Fitting a helical minibinder to 6-carboxy-5,6,7,8-tetrahydropterin synthase

A surface that mixes nonpolar groups with charges and exposed backbone poses a chemical problem: a binder must cover the greasy parts without stripping water from polar groups and leaving them unpaired. The strands and loops at this site on Lactobacillus 6-carboxy-5,6,7,8-tetrahydropterin synthase formed such a surface. Variants of a 67-residue helical minibinder were compared on it, each made from the current lead, the best design up to that point. All structures and binding outcomes were computed, and none was measured.

Target sequence: MVKIKKNYKITSFLNASFTINYKRETDHKRANTFEIVCFISTNEKFIPFSDFENAIEKVIKPLSNKYLNDLPQFESKFFSTEMLSEYLATEISKELKIIKSKLHRIEVSEDPIRTVCLEVK

Starting binder sequence: SVMEILEKVAKDEIDAQRLMMVYNSLFAKWKSTGSIEKVKELLDKFLTDEFKKKVVLKLVLEKIAAQ

This is the structural model for those sequences.
Amino acid sequence: MVKIKKNYKITSFLNASFTINYKRETDHKRANTFEIVCFISTNEKFIPFSDFENAIEKVIKPLSNKYLNDLPQFESKFFSTEMLSEYLATEISKELKIIKSKLHRIEVSEDPIRTVCLEVK
Amino acid sequence: SVMEILEKVAKDEIDAQRLMMVYNSLFAKWKSTGSIEKVKELLDKFLTDEFKKKVVLKLVLEKIAAQ
Repeated sequence: MVKIKKNYKITSFLNASFTINYKRETDHKRANTFEIVCFISTNEKFIPFSDFENAIEKVIKPLSNKYLNDLPQFESKFFSTEMLSEYLATEISKELKIIKSKLHRIEVSEDPIRTVCLEVK
Repeated sequence: SVMEILEKVAKDEIDAQRLMMVYNSLFAKWKSTGSIEKVKELLDKFLTDEFKKKVVLKLVLEKIAAQ
């Protein structure tokens, strides 16, 4: 008997403004586009891709086109892609649990060659 | 708009979004360094397609000139 384990890969994009490394950035805002890749499993027998997409969008949409440094969940003088990645991992995991699903890994790219990769237990 | 131009050279919507990511990252590099040479160096690391590089660089230079 062949045993098949299904994982889903969902790609999303977040456009937001932020200041990285305050010591190098005095007081002007920057915009960037983050590529966010989620690796997901589910306990559901059948689940459409849109359910995963909607769960992720619930977390991303409030961040879209915001100045991330000012948001209370990033209450720090220093914003980083690592901090964003940890926040996304935590909140997306919460939303996926509602649909009996699990986030295993998230990848957050600030550009084509620099990606933060988090394994979620 | 920048996205409309990028959509014309992109293979698909995902590629267009990645080109926008490149564009925004390169402008941020110029803001932090004031160096067009460093922008060009990063562009070469980010993309291999010569036509896409030319289009993205043009858009970045136009944004810089508008400052």

In the starting model, helix 2 of the binder supplied most of the interface. Its I14, Q17 and R18 gathered around target F13, its M21 lay against target T33 and the stretch from E110 to P112, and its N24, S25, A28 and K31 followed the target segment from H28 to T33. From helix 3, binder K45 and F46 reached the target loop containing I113.

1. In the M21V variant, predicted recognition of the target was far poorer than in the starting design. Binder M21 had touched target T33, E110, D111 and P112, whereas the variant could not be placed reliably on the target. Valine is short, branches close to the backbone and is less comfortable in a helix, so it probably could not fill the space that the long, flexible methionine had occupied.

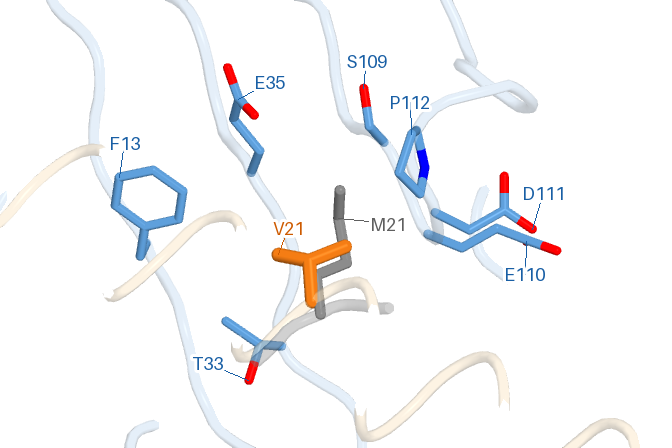
Binder M21V, with the old side chain in gray, the new one in orange, and target residues including T33, E110, D111 and P112 in blue. These views use one predicted model apiece and draw its polar contacts as dashes; a bond that most other predictions lack is treated as absent in the text.

2. With F46W, the binder's modelled hold on the target was weaker. The phenylalanine on helix 3 had rested against target D111, P112 and I113. No dependable binding arrangement emerged for the tryptophan variant, so its contacts could not be read. The larger ring system may have been too bulky for this loop, even though it remained aromatic.

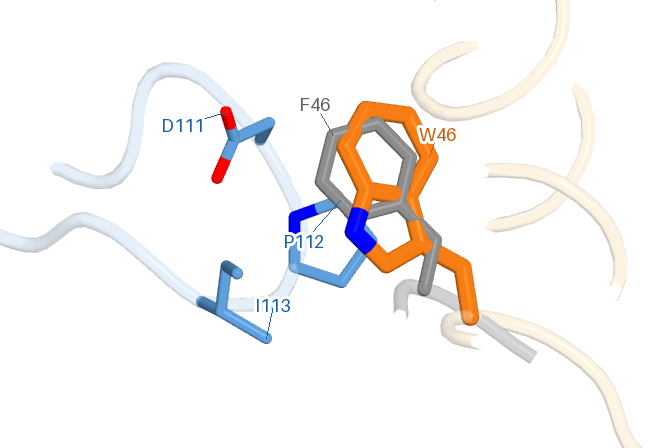
Binder F46W beside target D111, P112 and I113.

3. Applied to the current lead, Q17W+R18D+S32D strongly disfavored predicted binding. Binder Q17 and R18 had both lain against target F13, R18 had formed a salt bridge with target E35, and binder S32 had only grazed target E25 and R30. The variant's placement was uncertain. An aspartate facing target E35 would plausibly turn attraction into repulsion, but the three helix 2 substitutions were made together and the loss could not be assigned to one.

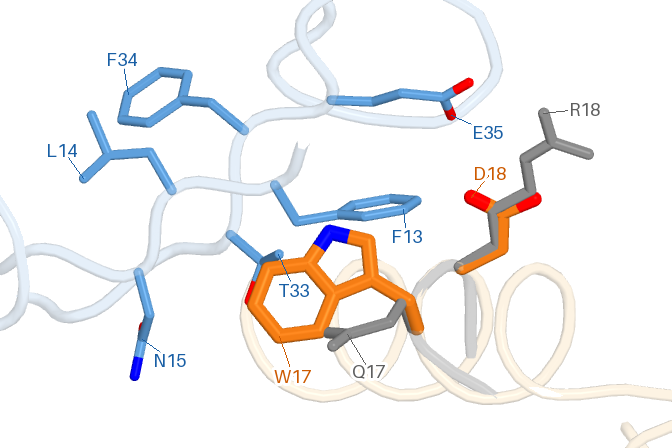
Binder Q17W+R18D, with the variant laid onto the earlier design's pose, near target F13, N15 and E35.

4. In this binder, M21F+S32R+L42K reduced predicted binding. Binder M21 had been central to the interface, S32 marginal, and L42 on helix 3 without a persistent target contact. The new complex was too uncertain to interpret. A rigid ring in place of methionine, a positive charge near target R30, or a lysine replacing a hydrophobic helix residue could each have contributed.

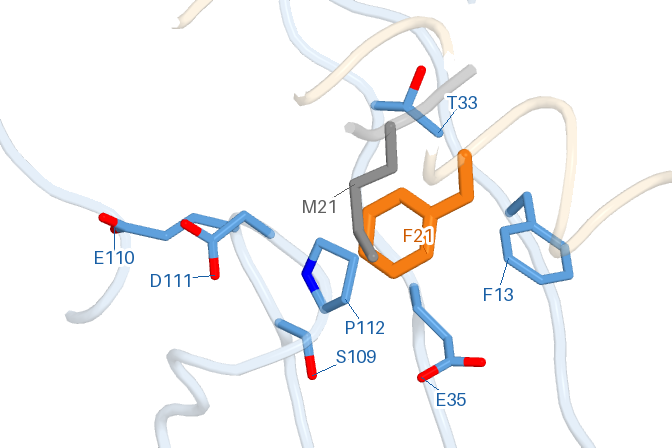
Binder M21F among target T33, E110, D111 and P112.

5. Predicted affinity for the S32D variant went up. Where serine had merely brushed target E25 and R30, the aspartate formed a salt bridge with R30 and a backbone hydrogen bond with target R24. A negative charge at this end of helix 2 appeared to complement the arginine, which also suggested that the loss in design 3 arose from its other substitutions. S32D was carried forward as the current lead.

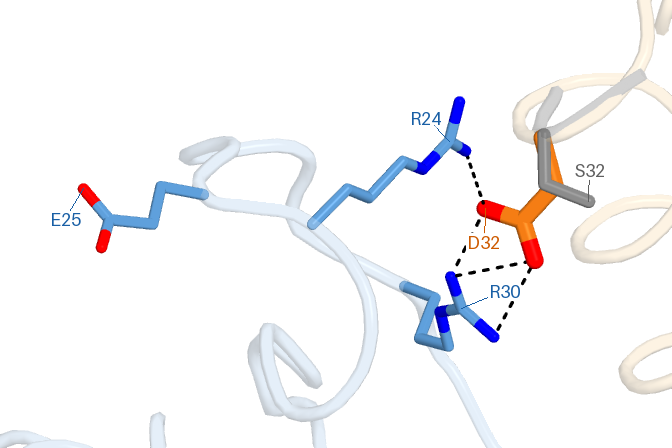
Binder S32D with target R24, E25 and R30.

6. In the F46D variant, computed recognition of the target was much poorer. The ring that had covered target D111, P112 and I113 was gone, and no trustworthy complex was obtained. Aspartate offers little nonpolar surface to proline or isoleucine and might be repelled by target D111. Together with F46W, this suggested that binder position 46 needed both hydrophobic character and a suitable size.

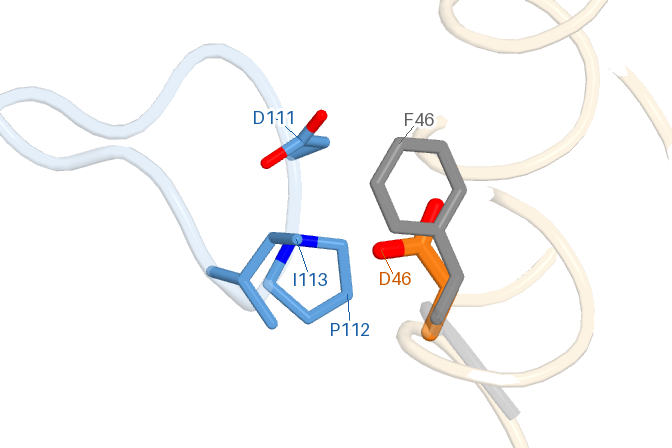
Binder F46D beside target D111, P112 and I113.

7. With A28N, the binder's predicted hold on the target was stronger. The alanine on helix 2 had simply leaned against target R30. Asparagine kept that contact and added hydrogen bonds to the backbone of target A31 and to target N32, although binder N24 lost its packing against N32. The amide seemed to reach polar partners that a methyl group could not use. The current lead now carried S32D+A28N.

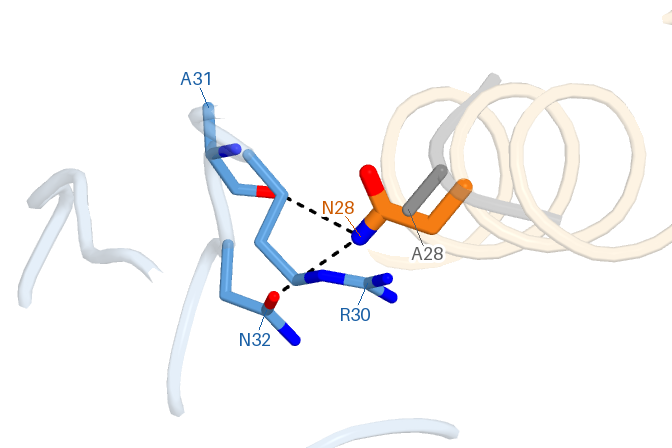
Binder A28N with target R30, A31 and N32.

8. Applied to the current lead, V22I+N24W+N28S strongly disfavored modelled binding. At binder position 22, isoleucine met target P112 as valine had. Binder W24 lay against target A31 and N32 but lacked the asparagine's hydrogen bond to T33, while binder S28 lost the hydrogen bonds to A31 and N32 and scarcely reached the strand. The loss of polar pairing along this strand was a likely cause.

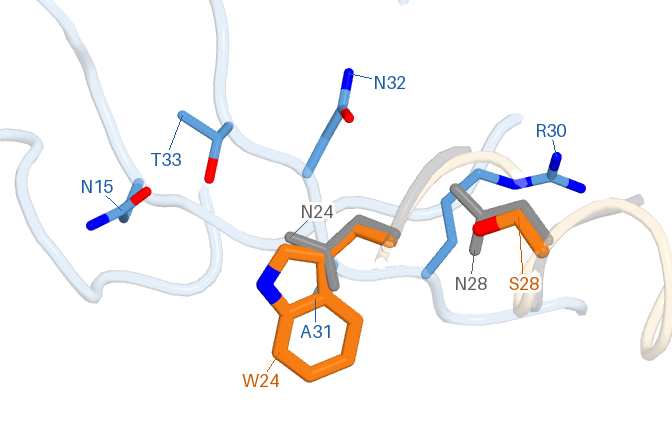
Binder N24W+N28S along target R30, A31, N32 and T33.

9. In this binder, R18H reduced predicted binding. The arginine had lain against target F13 and formed a salt bridge with target E35. Histidine still touched both and made a hydrogen bond to E35. Because histidine is mostly uncharged near neutral pH, the result suggested that a hydrogen bond was an incomplete replacement for the charge pair.

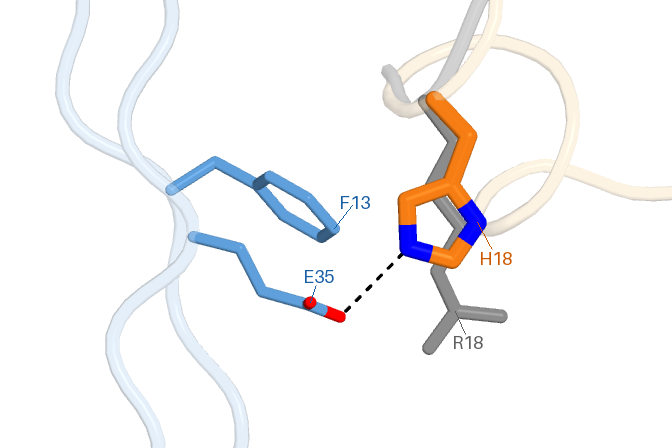
Binder R18H with target F13 and E35.

10. Predicted affinity for the V22K+S25Q+L42F variant went down. Binder K22 retained the contact with target P112. Binder S25 and L42 had only skimmed the target in the current lead, whereas Q25 met target N32, E110 and D111, with a hydrogen bond to D111, and F42 met target I113. However, binder N28 lost its hydrogen bond to target N32, and binder K29 came near the like charge of target R114. These indirect costs may have outweighed the added contacts.

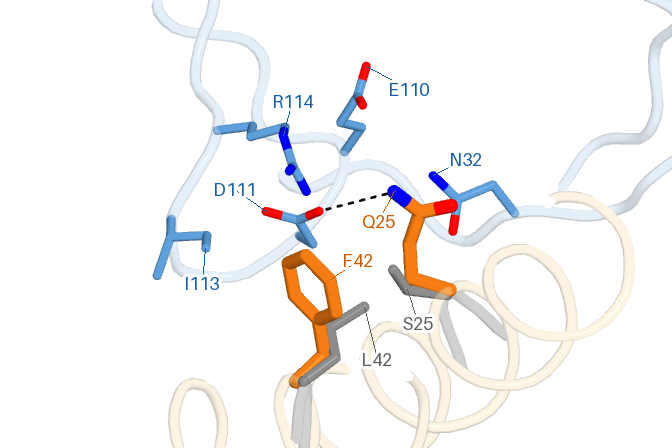
Binder S25Q+L42F with target N32, E110, D111, I113 and R114.

11. In the Q17V+N24F+F46V variant, predicted recognition of the target was far poorer. All three binder positions had been engaged: Q17 with target F13, N24 with target A31 and T33, and F46 with the target loop around P112. The variant had no reliable docked arrangement. Phenylalanine could not supply the amide's hydrogen bond, and valine would cover less of the loop than a ring, but the share of each substitution remained unknown.

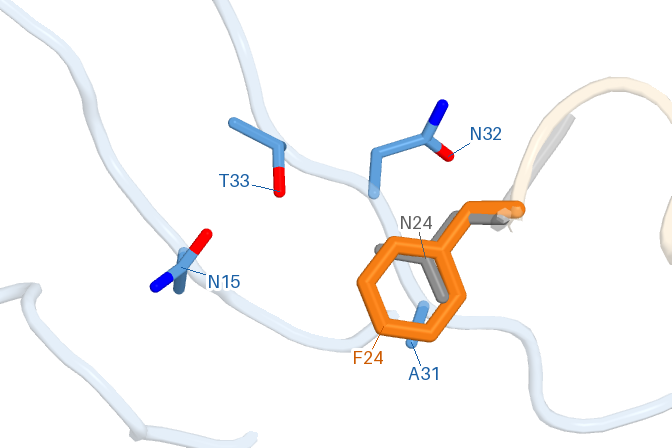
Binder N24F near target N15, A31, N32 and T33.

12. With D32A, the binder's computed hold on the target was weaker. The salt bridge to target R30 disappeared, and alanine found no lasting contact in its place. Both serine and alanine had now ranked below aspartate, supporting the inference that the negative charge was what mattered here.

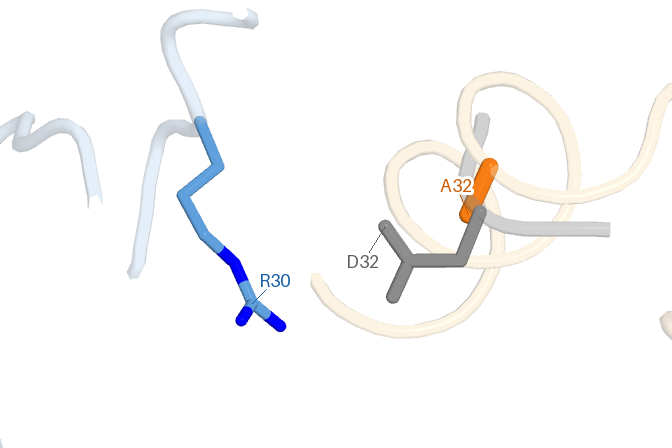
Binder D32A opposite target R30.

13. Applied alone to the current lead, N28S disfavored predicted binding. The shorter serine only grazed target R30 and A31 and lost the asparagine's hydrogen bonds to A31 and N32. Binder N24 regained contact with target N32, and binder S25 bonded to the backbone of target E110, but these apparently did not compensate. The penalty was smaller than in design 8, suggesting that V22I, N24W or both had added to that loss.

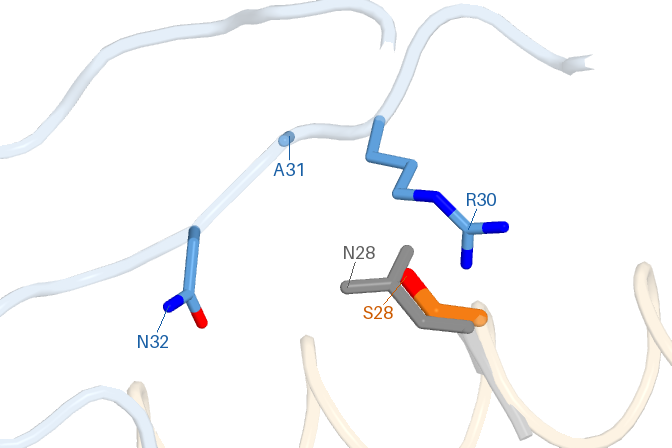
Binder N28S with target R30, A31 and N32.

14. In this binder, I5E did not appreciably alter predicted binding. Position 5 lay on helix 1, where neither isoleucine nor glutamate made sustained contact with the target. That probably explained why so large a chemical change mattered so little. The current lead was retained.

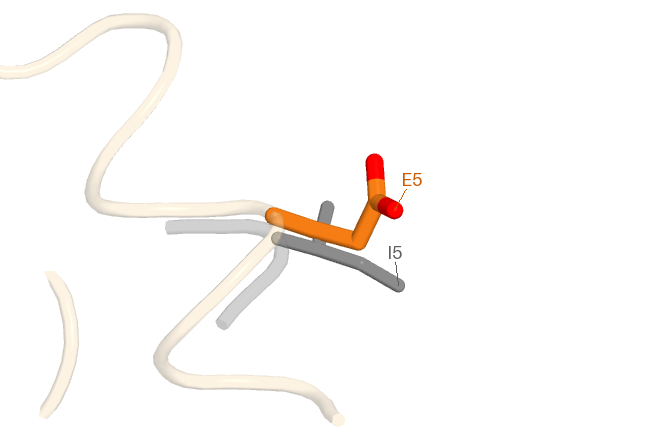
Binder I5E, with no target residue close enough to be drawn.

15. Predicted affinity for the M21V variant, this time built on S32D+A28N, went down sharply. Here the complex could be interpreted: valine touched target F13, T33 and D111 but missed E110 and P112, which methionine had reached. Extra packing of binder R18 against target E35 and of binder N24 against target N32 did not rescue it. The agreement with design 1 pointed to a need for methionine's reach.

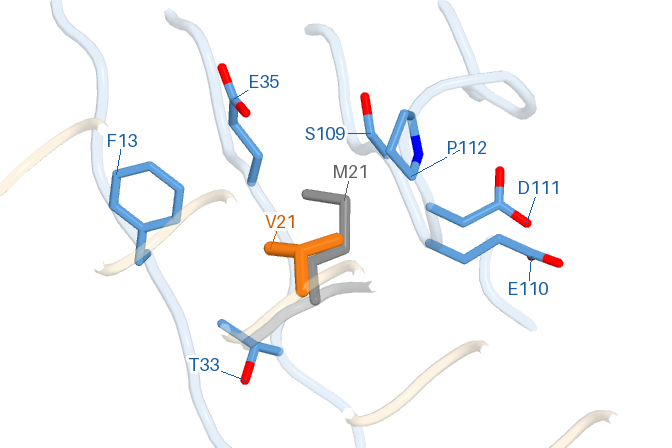
Binder M21V among target F13, T33, E110, D111 and P112.

16. In the I5E+I14K+V55I variant, modelled recognition of the target was intact, at about the level of the current lead. Binder positions 5 and 55, the latter on helix 4, stayed out of the interface. Binder K14 lay against target F13 as isoleucine had, presumably through the hydrocarbon part of its side chain. Binder Q17 gained a hydrogen bond to target N15, while binder N28 lost its bond to target N32. The variant was not adopted.

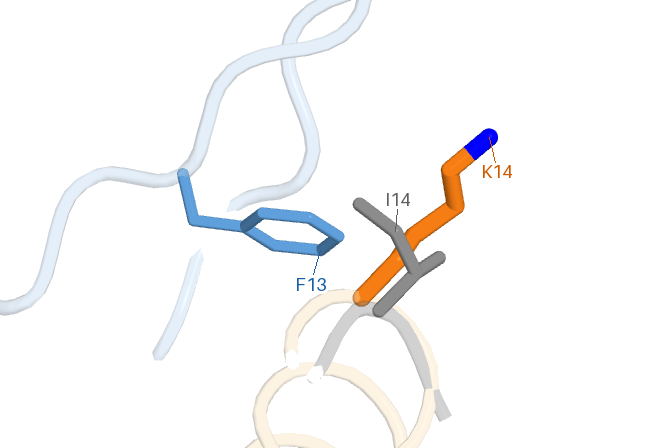
Binder I14K beside target F13.

17. With I5E+E7R+K31L, the binder's predicted hold on the target was stronger. Neither helix 1 position engaged the target before or after. On helix 2, L31 kept the lysine's packing against target H28 but gave up its hydrogen bond to the backbone of target K29. Elsewhere, binder Q17 gained a hydrogen bond to target N15, and binder N24 met target N32. Leucine may have suited the histidine ring better, but neither K31L nor E7R was tested alone, and the contacts did not clearly explain the gain. All three substitutions entered the current lead.

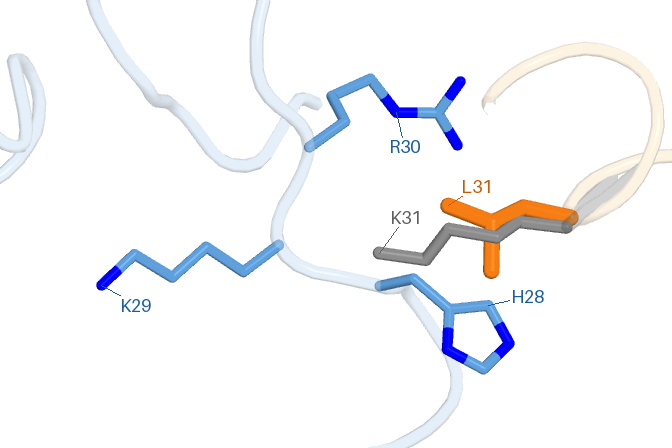
Binder K31L with target H28, K29 and R30.

18. Applied to the current lead, I14L+M21I+K45M strongly disfavored predicted binding. Binder L14 still met target F13, and M45 brushed target I113 as lightly as lysine had. Binder I21 touched target F13, T33, E35 and D111 but lost E110 and P112, and the hydrogen bond from binder Q17 to target N15 also disappeared. The resemblance to M21V made this branched replacement the likeliest cause, although it was not isolated.

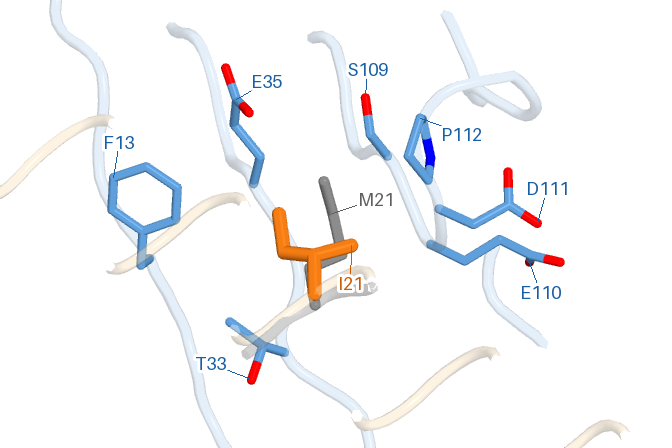
Binder M21I among target F13, T33, E35, E110, D111 and P112.

The best design overall was design 17, which carried I5E+E7R+A28N+K31L+S32D relative to the start. Its predicted binding was far better than that of the starting binder, and its interface was modelled with confidence.

Final binder sequence: SVMEELRKVAKDEIDAQRLMMVYNSLFNKWLDTGSIEKVKELLDKFLTDEFKKKVVLKLVLEKIAAQ

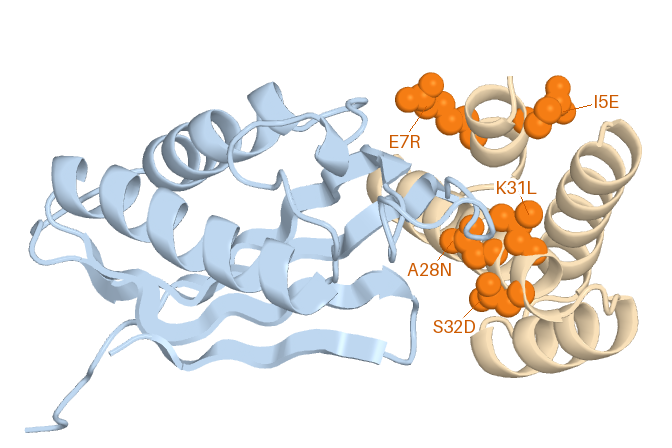
The whole final complex, with the target in pale blue, the binder in pale orange, and side chains that differ from the start as orange spheres.

The predictions favored a binder with a closely fitted hydrophobic center. Binder position 21 did best with a long, unbranched methionine spanning target T33 and E110 to P112, and position 46 with a phenylalanine over target D111 to I113, while V22 also lay against P112. Complementary charges flanked this center, with binder R18 facing target E35 and binder D32 facing target R30. Asparagine was favored at binder position 28, and probably at 24, for hydrogen bonding to the target strand from A31 to T33. Binder Q17 and L31 completed the interface, on less direct evidence, and position 14 appeared to tolerate another side chain able to cover target F13.

The predictions disfavored side chains that branch near the backbone at binder position 21, a larger ring or an acid at 46, a short side chain at 28, and the loss of either salt bridge. They also suggested caution with added bulk, since new contacts could come at the expense of an existing hydrogen bond or bring like charges together.